# Side-chain replacements in a nanobody designed against a DUF3310 domain-containing protein

The target is a DUF3310 domain-containing protein, with the sequence: MEKEDDSSPIDPKHYSQWKIEPITFIMENDLGFCEGNIIKYIMRWQMKNGITDLKKARQYIDFIIKKEEEQG

The starting nanobody, numbered sequentially rather than by an antibody scheme, is: QVQLVESGGGLVQAGGSLRLSCAASGYTSSIHATGWYRQAPGKERELVAGIMSGGGSTYYADSVKGRFTISRDNAKNTVYLQMNSLKPEDTAVYYCAASSLTEGGDDYWGQGTQVTVSS

Predicted structure:
Amino acid sequence: MEKEDDSSPIDPKHYSQWKIEPITFIMENDLGFCEGNIIKYIMRWQMKNGITDLKKARQYIDFIIKKEEEQG
Amino acid sequence: QVQLVESGGGLVQAGGSLRLSCAASGYTSSIHATGWYRQAPGKERELVAGIMSGGGSTYYADSVKGRFTISRDNAKNTVYLQMNSLKPEDTAVYYCAASSLTEGGDDYWGQGTQVTVSS
Repeated sequence: MEKEDDSSPIDPKHYSQWKIEPITFIMENDLGFCEGNIIKYIMRWQMKNGITDLKKARQYIDFIIKKEEEQG
Repeated sequence: QVQLVESGGGLVQAGGSLRLSCAASGYTSSIHATGWYRQAPGKERELVAGIMSGGGSTYYADSVKGRFTISRDNAKNTVYLQMNSLKPEDTAVYYCAASSLTEGGDDYWGQGTQVTVSS
């Protein structure tokens, strides 16, 4: 289980510099649940939770890998 | 901001069914995905099922595939987890979590609901 603390938000001017918003990319390409979360954490880690977000992205990658290895 | 309220947990005999609900309120339009997670005492949290806000794409852990069904009622901003053929191994605290992509991509968690499956 992971709880999100009420951290100070990242300066909006920095994250608003994305040319393609993550939600647009995820939804327009019909990415799956795990894939969408991977993209979210990869795009935000430097502006929000740092290495913790990289670890979250890795966990969703591991979910996909585990499922594929069990079912192929 | 988004608030999540879980309901539907309880005590049930093995082989029984429960339906969990995760009602979302607040800025729900920012949510791109909602998932159900569970954590048994002494174990790591595991992803049980997930559903995308658009298109209805779903994910299931192999341990629950064929027994659990995640669904969404857009009119109520509620995500459900229908749990059938319950086993003692399904005993855990179940949490819903919503993933948002606005304002730096927040994660929201419910407080959890206990599911106990007796043999």

All structures and effects on binding described here come from computed models of the complex, not from measurement.

## CDR3 and the adjoining loops

Trial 1 makes the replacement S99→F in CDR3, which is expected to help greatly. The starting nanobody cannot be placed reliably on the target, so the serine has no contacts to compare. The new phenylalanine rests against target F33 and N37, both helical residues, and its broad ring plausibly provides an anchor that a small hydroxyl side chain cannot. This design becomes the baseline, the best so far, on which further replacements are made.

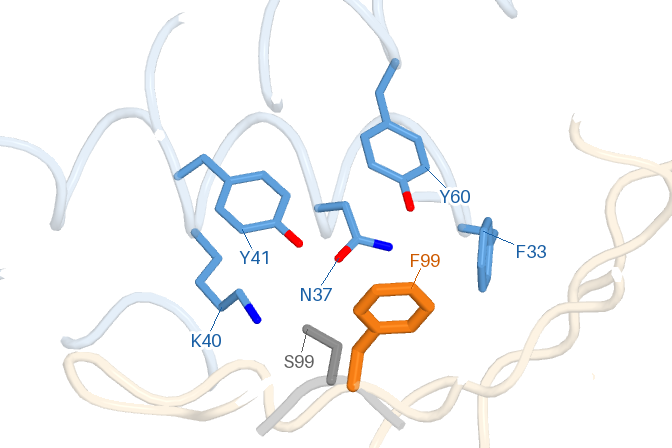
S99→F, with the old side chain in gray, the new one in orange, and target F33, N37, K40, Y41 and Y60 in blue. These views use one predicted model apiece and draw its polar contacts as dashes; a bond that most other predictions lack is treated as absent in the text.

Trial 2 combines L101→M and G104→S in CDR3; the pair is expected to help and is carried forward. Methionine keeps the leucine's backbone hydrogen bond with target I23 and its packing against I26, G36, N37 and K40, while adding packing against I23. Binder residue 104 bonds to target K48 through its backbone as before, and binder M52 gains contact with target M27. The flexible methionine may fit this surface better, although the two replacements cannot be credited separately.

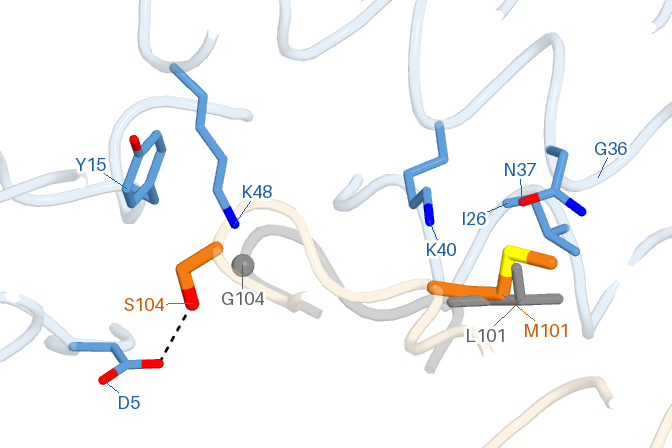
L101→M and G104→S, with target residues including I26, G36, N37, K40 and K48.

In trial 3, G50→N in CDR2 and S104→M in CDR3 are together expected to hurt badly, and neither is kept. Asparagine presses against target F33, which glycine only grazed. Methionine adds packing with target M47 and K48 and retains the backbone bond. However, binder M52 loses target M27 and G32, and binder Y59 loses target C34. These losses in CDR2 suggest crowding at position 50, though the methionine may also contribute.

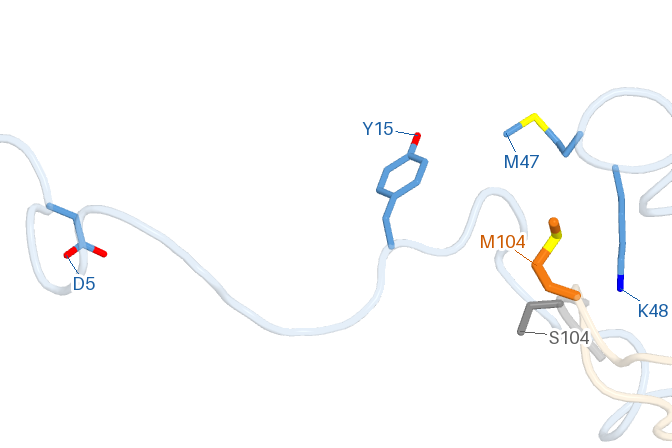
S104→M beside target D5, Y15, M47 and K48.

Trial 4 pairs F99→E with the reversion S104→G, a combination expected to hurt severely, so the baseline stands. Glutamate still touches target N37 and forms a salt bridge with K40 and a hydrogen bond with Y41, but gives up F33. Glycine loses the backbone bond to target K48. Elsewhere, binder D107 pairs with target R44, while binder K65 approaches the like-charged target K67. The new polar interactions apparently fail to make up for what is lost, perhaps because burying a charge means stripping away its water.

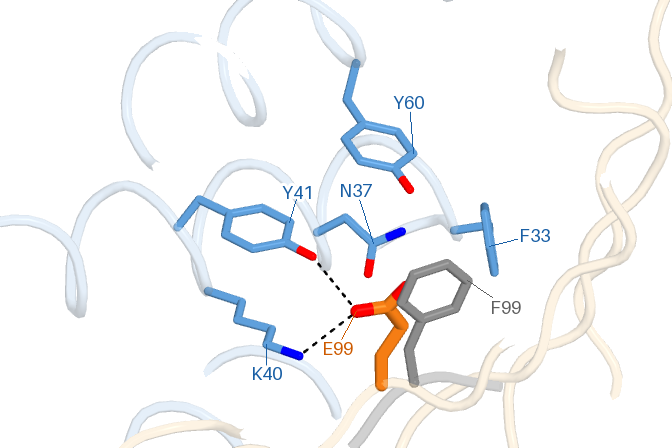
F99→E among target F33, N37, K40, Y41 and Y60.

The CDR3 replacements of trial 5, M101→Q and S104→Y, are expected to hurt greatly and are discarded. Glutamine stays against target I23, I26 and K40, but loses G36, N37 and the backbone bond with I23. Tyrosine simply preserves the backbone bond to target K48. Binder G105 gains a backbone bond to target K40, whereas binder M52 and T102 leave target M27 and I23, respectively. A polar amide probably suits this largely nonpolar site poorly, but it is not tested alone.

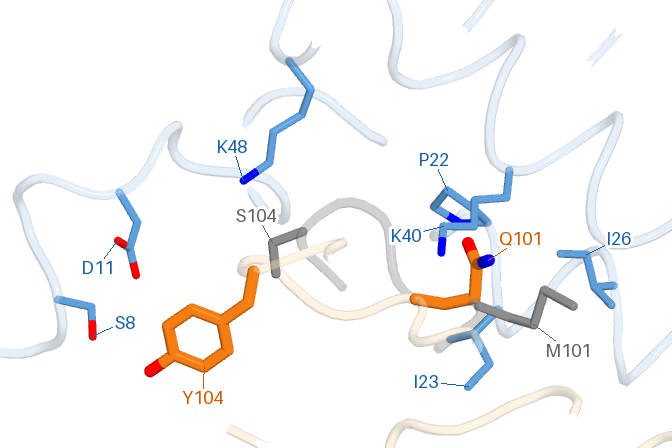
M101→Q and S104→Y, with target residues including P22, I23, I26, K40 and K48.

Trial 6 introduces A33→D in CDR1. It is expected to hurt, and alanine stays. Both side chains lie against target F33, so the replacement puts a carboxylate beside a hydrophobic ring, a likely source of the penalty. Binder H32 and M52 also lose target M27, and binder Y59 loses target K67. That lysine gains a salt bridge with binder D62 but comes close to binder K65. A new hydrogen bond from binder E103 to the backbone of target W18 evidently does not compensate.

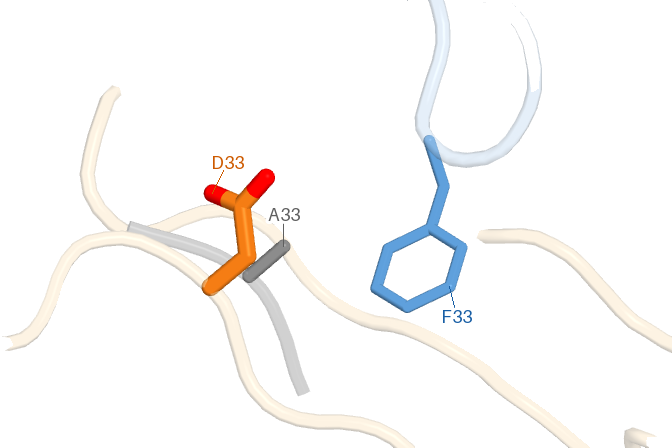
Binder A33→D next to target F33.

## The target's basic patch and the surface around F33

With G105→L in CDR3, trial 7 is expected to help, and the leucine joins the baseline. Glycine offered only backbone hydrogen bonds, to target R44 and K48. Leucine makes its backbone bonds to target K40 and R44 and lays its side chain against P22, K40 and R44. Lysine and arginine have long hydrocarbon stems, which may explain why a nonpolar residue suits this basic patch. Nearby, binder D106 gains a backbone bond to target K40, and binder D107 a salt bridge with target R44. Together these appear to outweigh the packing lost between binder H32 and M52 and target M27, and between binder E103 and target P22.

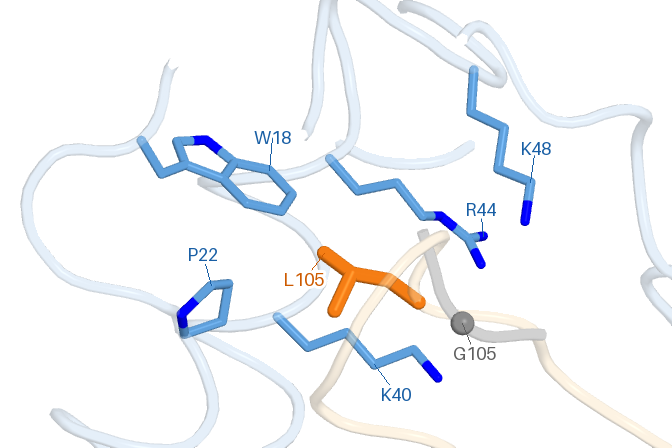
G105→L with target W18, P22, K40, R44 and K48.

Trial 8 alters each CDR, with A33→G, Y59→L and T102→S, and is expected to make little difference; the baseline is unchanged. Where tyrosine touched target C34, leucine reaches F33, C34, F63 and K67. Serine keeps the threonine's contact with target I23, while glycine all but loses the alanine's contact with target F33. Binder H32 and M52 regain target M27, the backbone of binder Y60 bonds to target K67, and binder D62 leaves target E70. A gain at position 59 may be cancelling a loss at position 33.

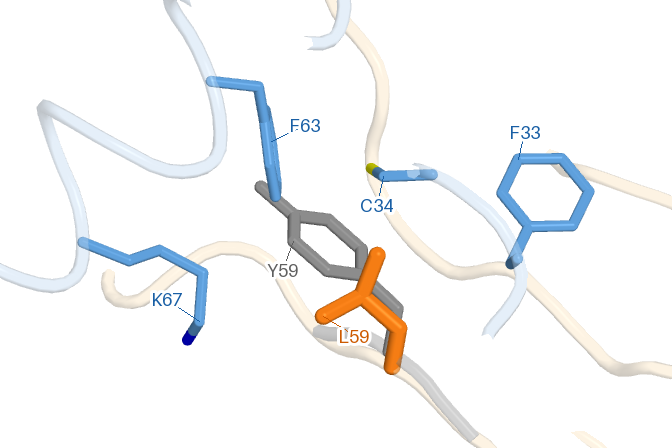
Y59→L with target F33, C34, F63 and K67.

D106→Q, the CDR3 replacement in trial 9, is expected to hurt and is not adopted. The backbone bond to target K40 survives, but the salt bridge with K48 becomes a hydrogen bond from a neutral amide. Binder S104 also loses its backbone bond to that lysine, and binder T102 leaves target I23, although binder M52 recovers target M27. The negative charge probably helps hold this stretch of the loop against the basic patch.

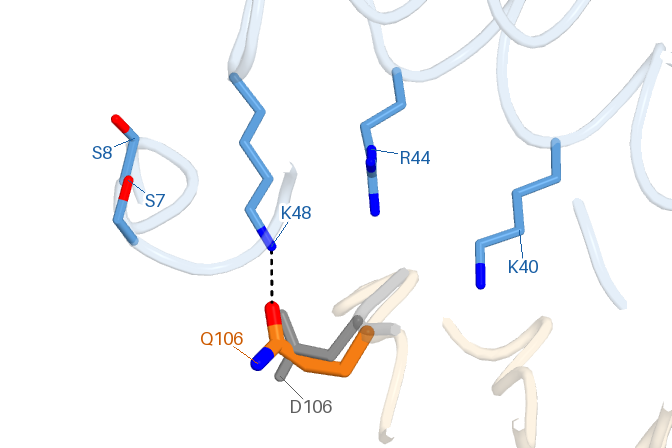
D106→Q near target S7, S8, K40, R44 and K48.

Trial 10 couples A33→N in CDR1 with Y108→R in CDR3. They are expected to hurt considerably, and both are dropped. Asparagine remains against target F33 and adds a hydrogen bond to N37. Arginine only brushes target D6 and S7, while tyrosine had no consistent partner. Binder H32 gains target M27, and binder S57 forms a backbone bond with target F33. These apparent gains do not explain the outcome.

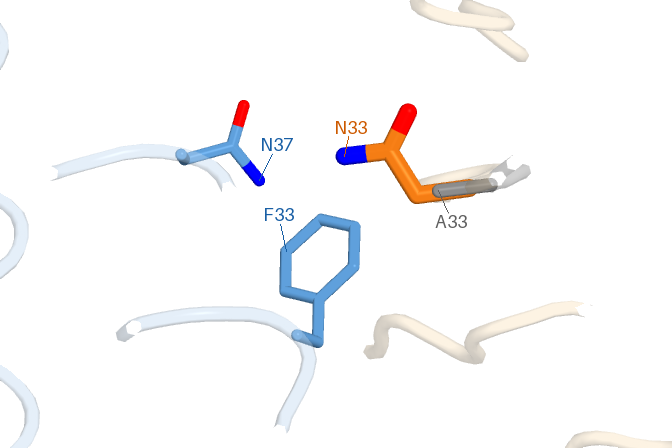
Binder A33→N beside target F33 and N37.

In trial 11, the CDR2 replacements M52→T and Y59→W are expected to hurt, leaving the baseline in place. Threonine retains the methionine's contacts with target G32 and F33, and tryptophan extends the tyrosine's reach from target C34 to F33 and F63. Yet the nanobody shifts: its H32 moves from target I23 to I26, M27 and L31, while its T102 and D62 lose target I23 and E70, respectively. The bulkier ring, the shorter threonine or both may force a less favorable seating.

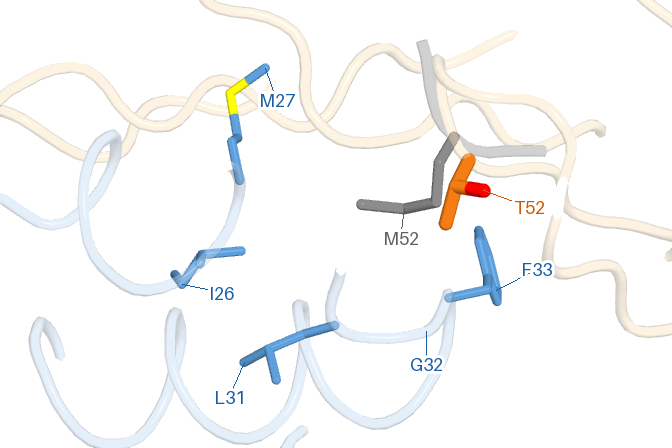
M52→T with target I26, M27, L31, G32 and F33.

Trial 12 brings together G50→N in CDR2 with F99→W and S100→A in CDR3; the set is expected to hurt severely and is rejected. In the baseline, binder G50 skims target F33, binder F99 lies against target F33 and N37, and the backbone of binder S100 bonds to target K40. The variant has no dependable modelled arrangement, so its contacts cannot be read. Enlarging two residues beside the same target ring may overfill the space, but no single replacement can be blamed.

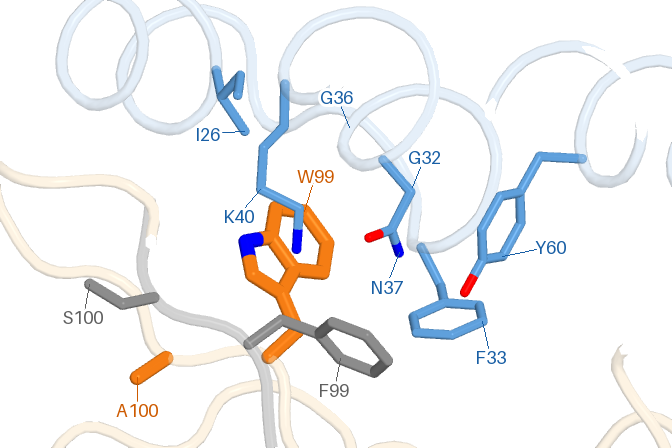
F99→W and S100→A, with target residues including F33, G36, N37 and K40.

## The ends of CDR3 and the CDR2 face

Trial 13 tests Y108→L alone, at the end of CDR3. This is expected to hurt greatly, so tyrosine remains. Neither residue touches the target consistently, but binder L105 loses its packing against target P22 and K40 and its backbone bond to K40. The tyrosine may therefore support the shape of the loop from within the nanobody. Such a role would also fit trial 10, in which arginine took its place.

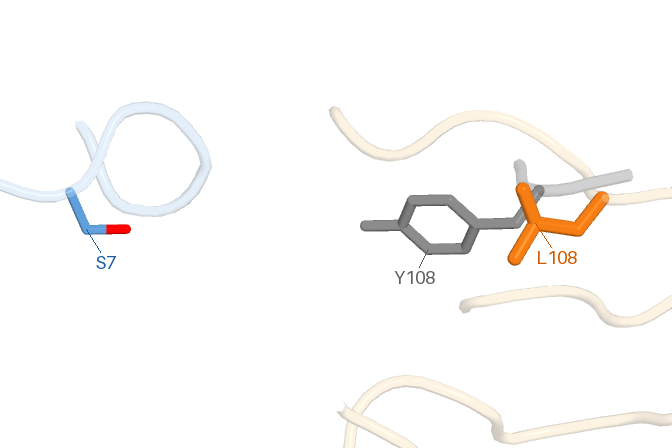
Y108→L, shown with target S7.

Trial 14 combines G54→V and Y59→L in CDR2 with T102→S in CDR3. The three are expected to help and enter the baseline. Valine reaches target M27 from a position that had no stable contact, leucine extends beyond target C34 to F33, F63 and K67, and serine stays against target I23. In the binder's framework, Y60 gains a backbone bond to target K67, A61 meets target F63, and D62 trades packing against target E70 for a salt bridge with K67. Binder M101 loses contact with target K40.

Trial 8 started from the same baseline and shared Y59→L and T102→S. The difference thus lies in adding V54, keeping A33, or both, and either would plausibly improve nonpolar packing.

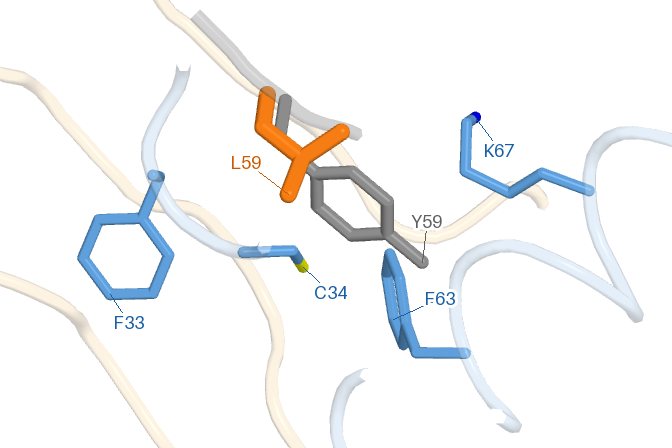
Y59→L among target F33, C34, F63 and K67.

The replacement in trial 15, F99→D in CDR3, is expected to hurt badly and is set aside. Aspartate forms a hydrogen bond to target N37 and a salt bridge with K40, in place of the ring's packing against F33 and N37. Its neighbours loosen too: binder S100 loses its backbone bond to target K40, and binder M101 loses its backbone bond with target I23 and its packing against I26. As with glutamate in trial 4, charge pairing seems a poor substitute for the phenyl ring, and here the effect is isolated.

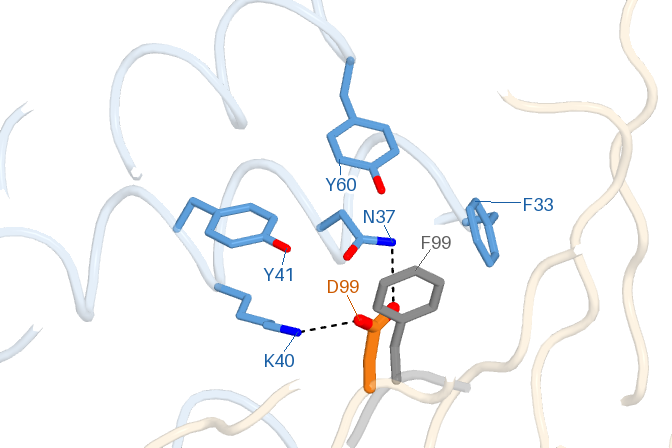
F99→D with target F33, N37, K40, Y41 and Y60.

Trial 16 makes the replacement I51→L in CDR2, which is expected neither to help nor to hurt appreciably; isoleucine is retained. Both isomers have only glancing contact with target F33, so rearranging the branch probably changes little that the target encounters.

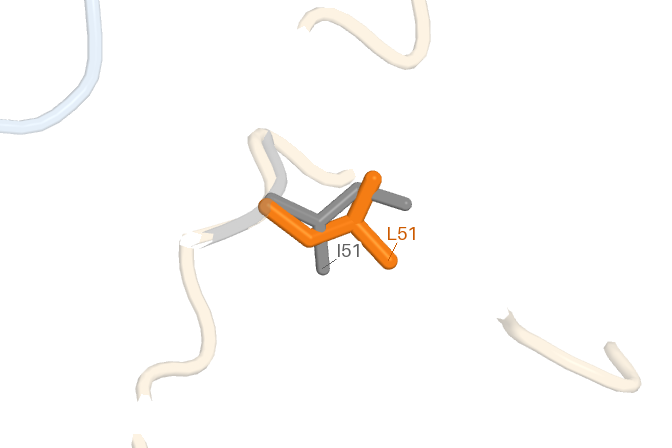
I51→L, with no target residue close enough to be drawn.

In trial 17, S100→Y in CDR3 is expected to hurt, and the baseline keeps its serine. Both residues bond to target K40 through the backbone, and the ring finds no additional partner. The contacts leave this penalty unexplained.

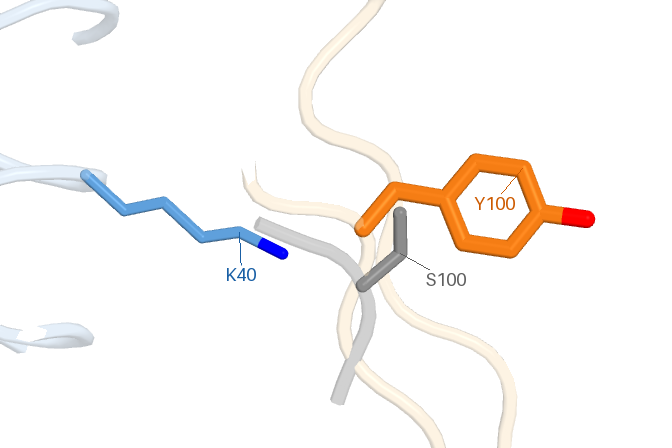
S100→Y beside target K40.

## The interface as a whole

The best design overall comes from trial 14 and is predicted to bind far better than the starting nanobody, in a confidently modelled complex. It carries G54→V, Y59→L, S99→F, L101→M, T102→S, G104→S and G105→L.

Its sequence is: QVQLVESGGGLVQAGGSLRLSCAASGYTSSIHATGWYRQAPGKERELVAGIMSVGGSTLYADSVKGRFTISRDNAKNTVYLQMNSLKPEDTAVYYCAAFSMSESLDDYWGQGTQVTVSS

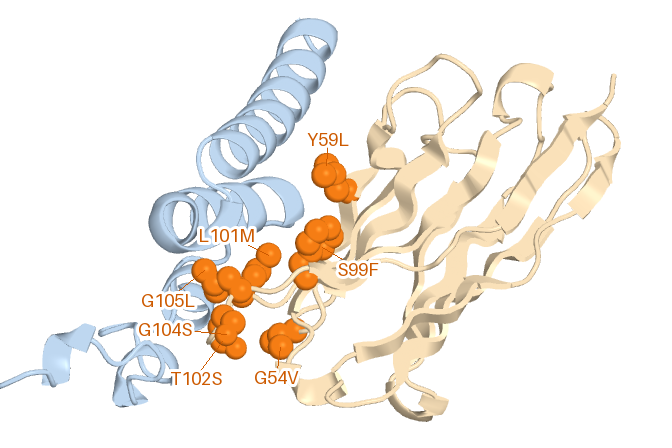
The final complex, with the target in pale blue, the binder in pale orange and the side chains that differ from the start as orange spheres.

The predictions favor a binder that covers the region around target F33 with well-fitted nonpolar side chains. Phenylalanine at binder position 99 has the strongest support, accompanied by a small alanine at 33. Evidence from combined replacements also favors methionine at 101 against target I23 and I26, methionine at 52 against target G32 and F33, valine at 54 against target M27, and leucine at 59 reaching target F63.

At the basic patch of target K40, R44 and K48, the models favor a CDR3 that makes backbone hydrogen bonds, lays a leucine at 105 along the stems of K40 and R44, and supplies negative charge at 106. Binder D107 adds salt bridges there, although it is never varied. Binder Y108 appears worth keeping despite its lack of direct contact.

The predictions disfavor acidic residues at binder positions 33 and 99, tyrosine at 100, and loss of the charge at 106 or the ring at 108. Less certainly, they argue against enlarging binder G50 or placing a polar amide at 101. Above all, they discourage trading the packing around target F33 for extra hydrogen bonds or salt bridges.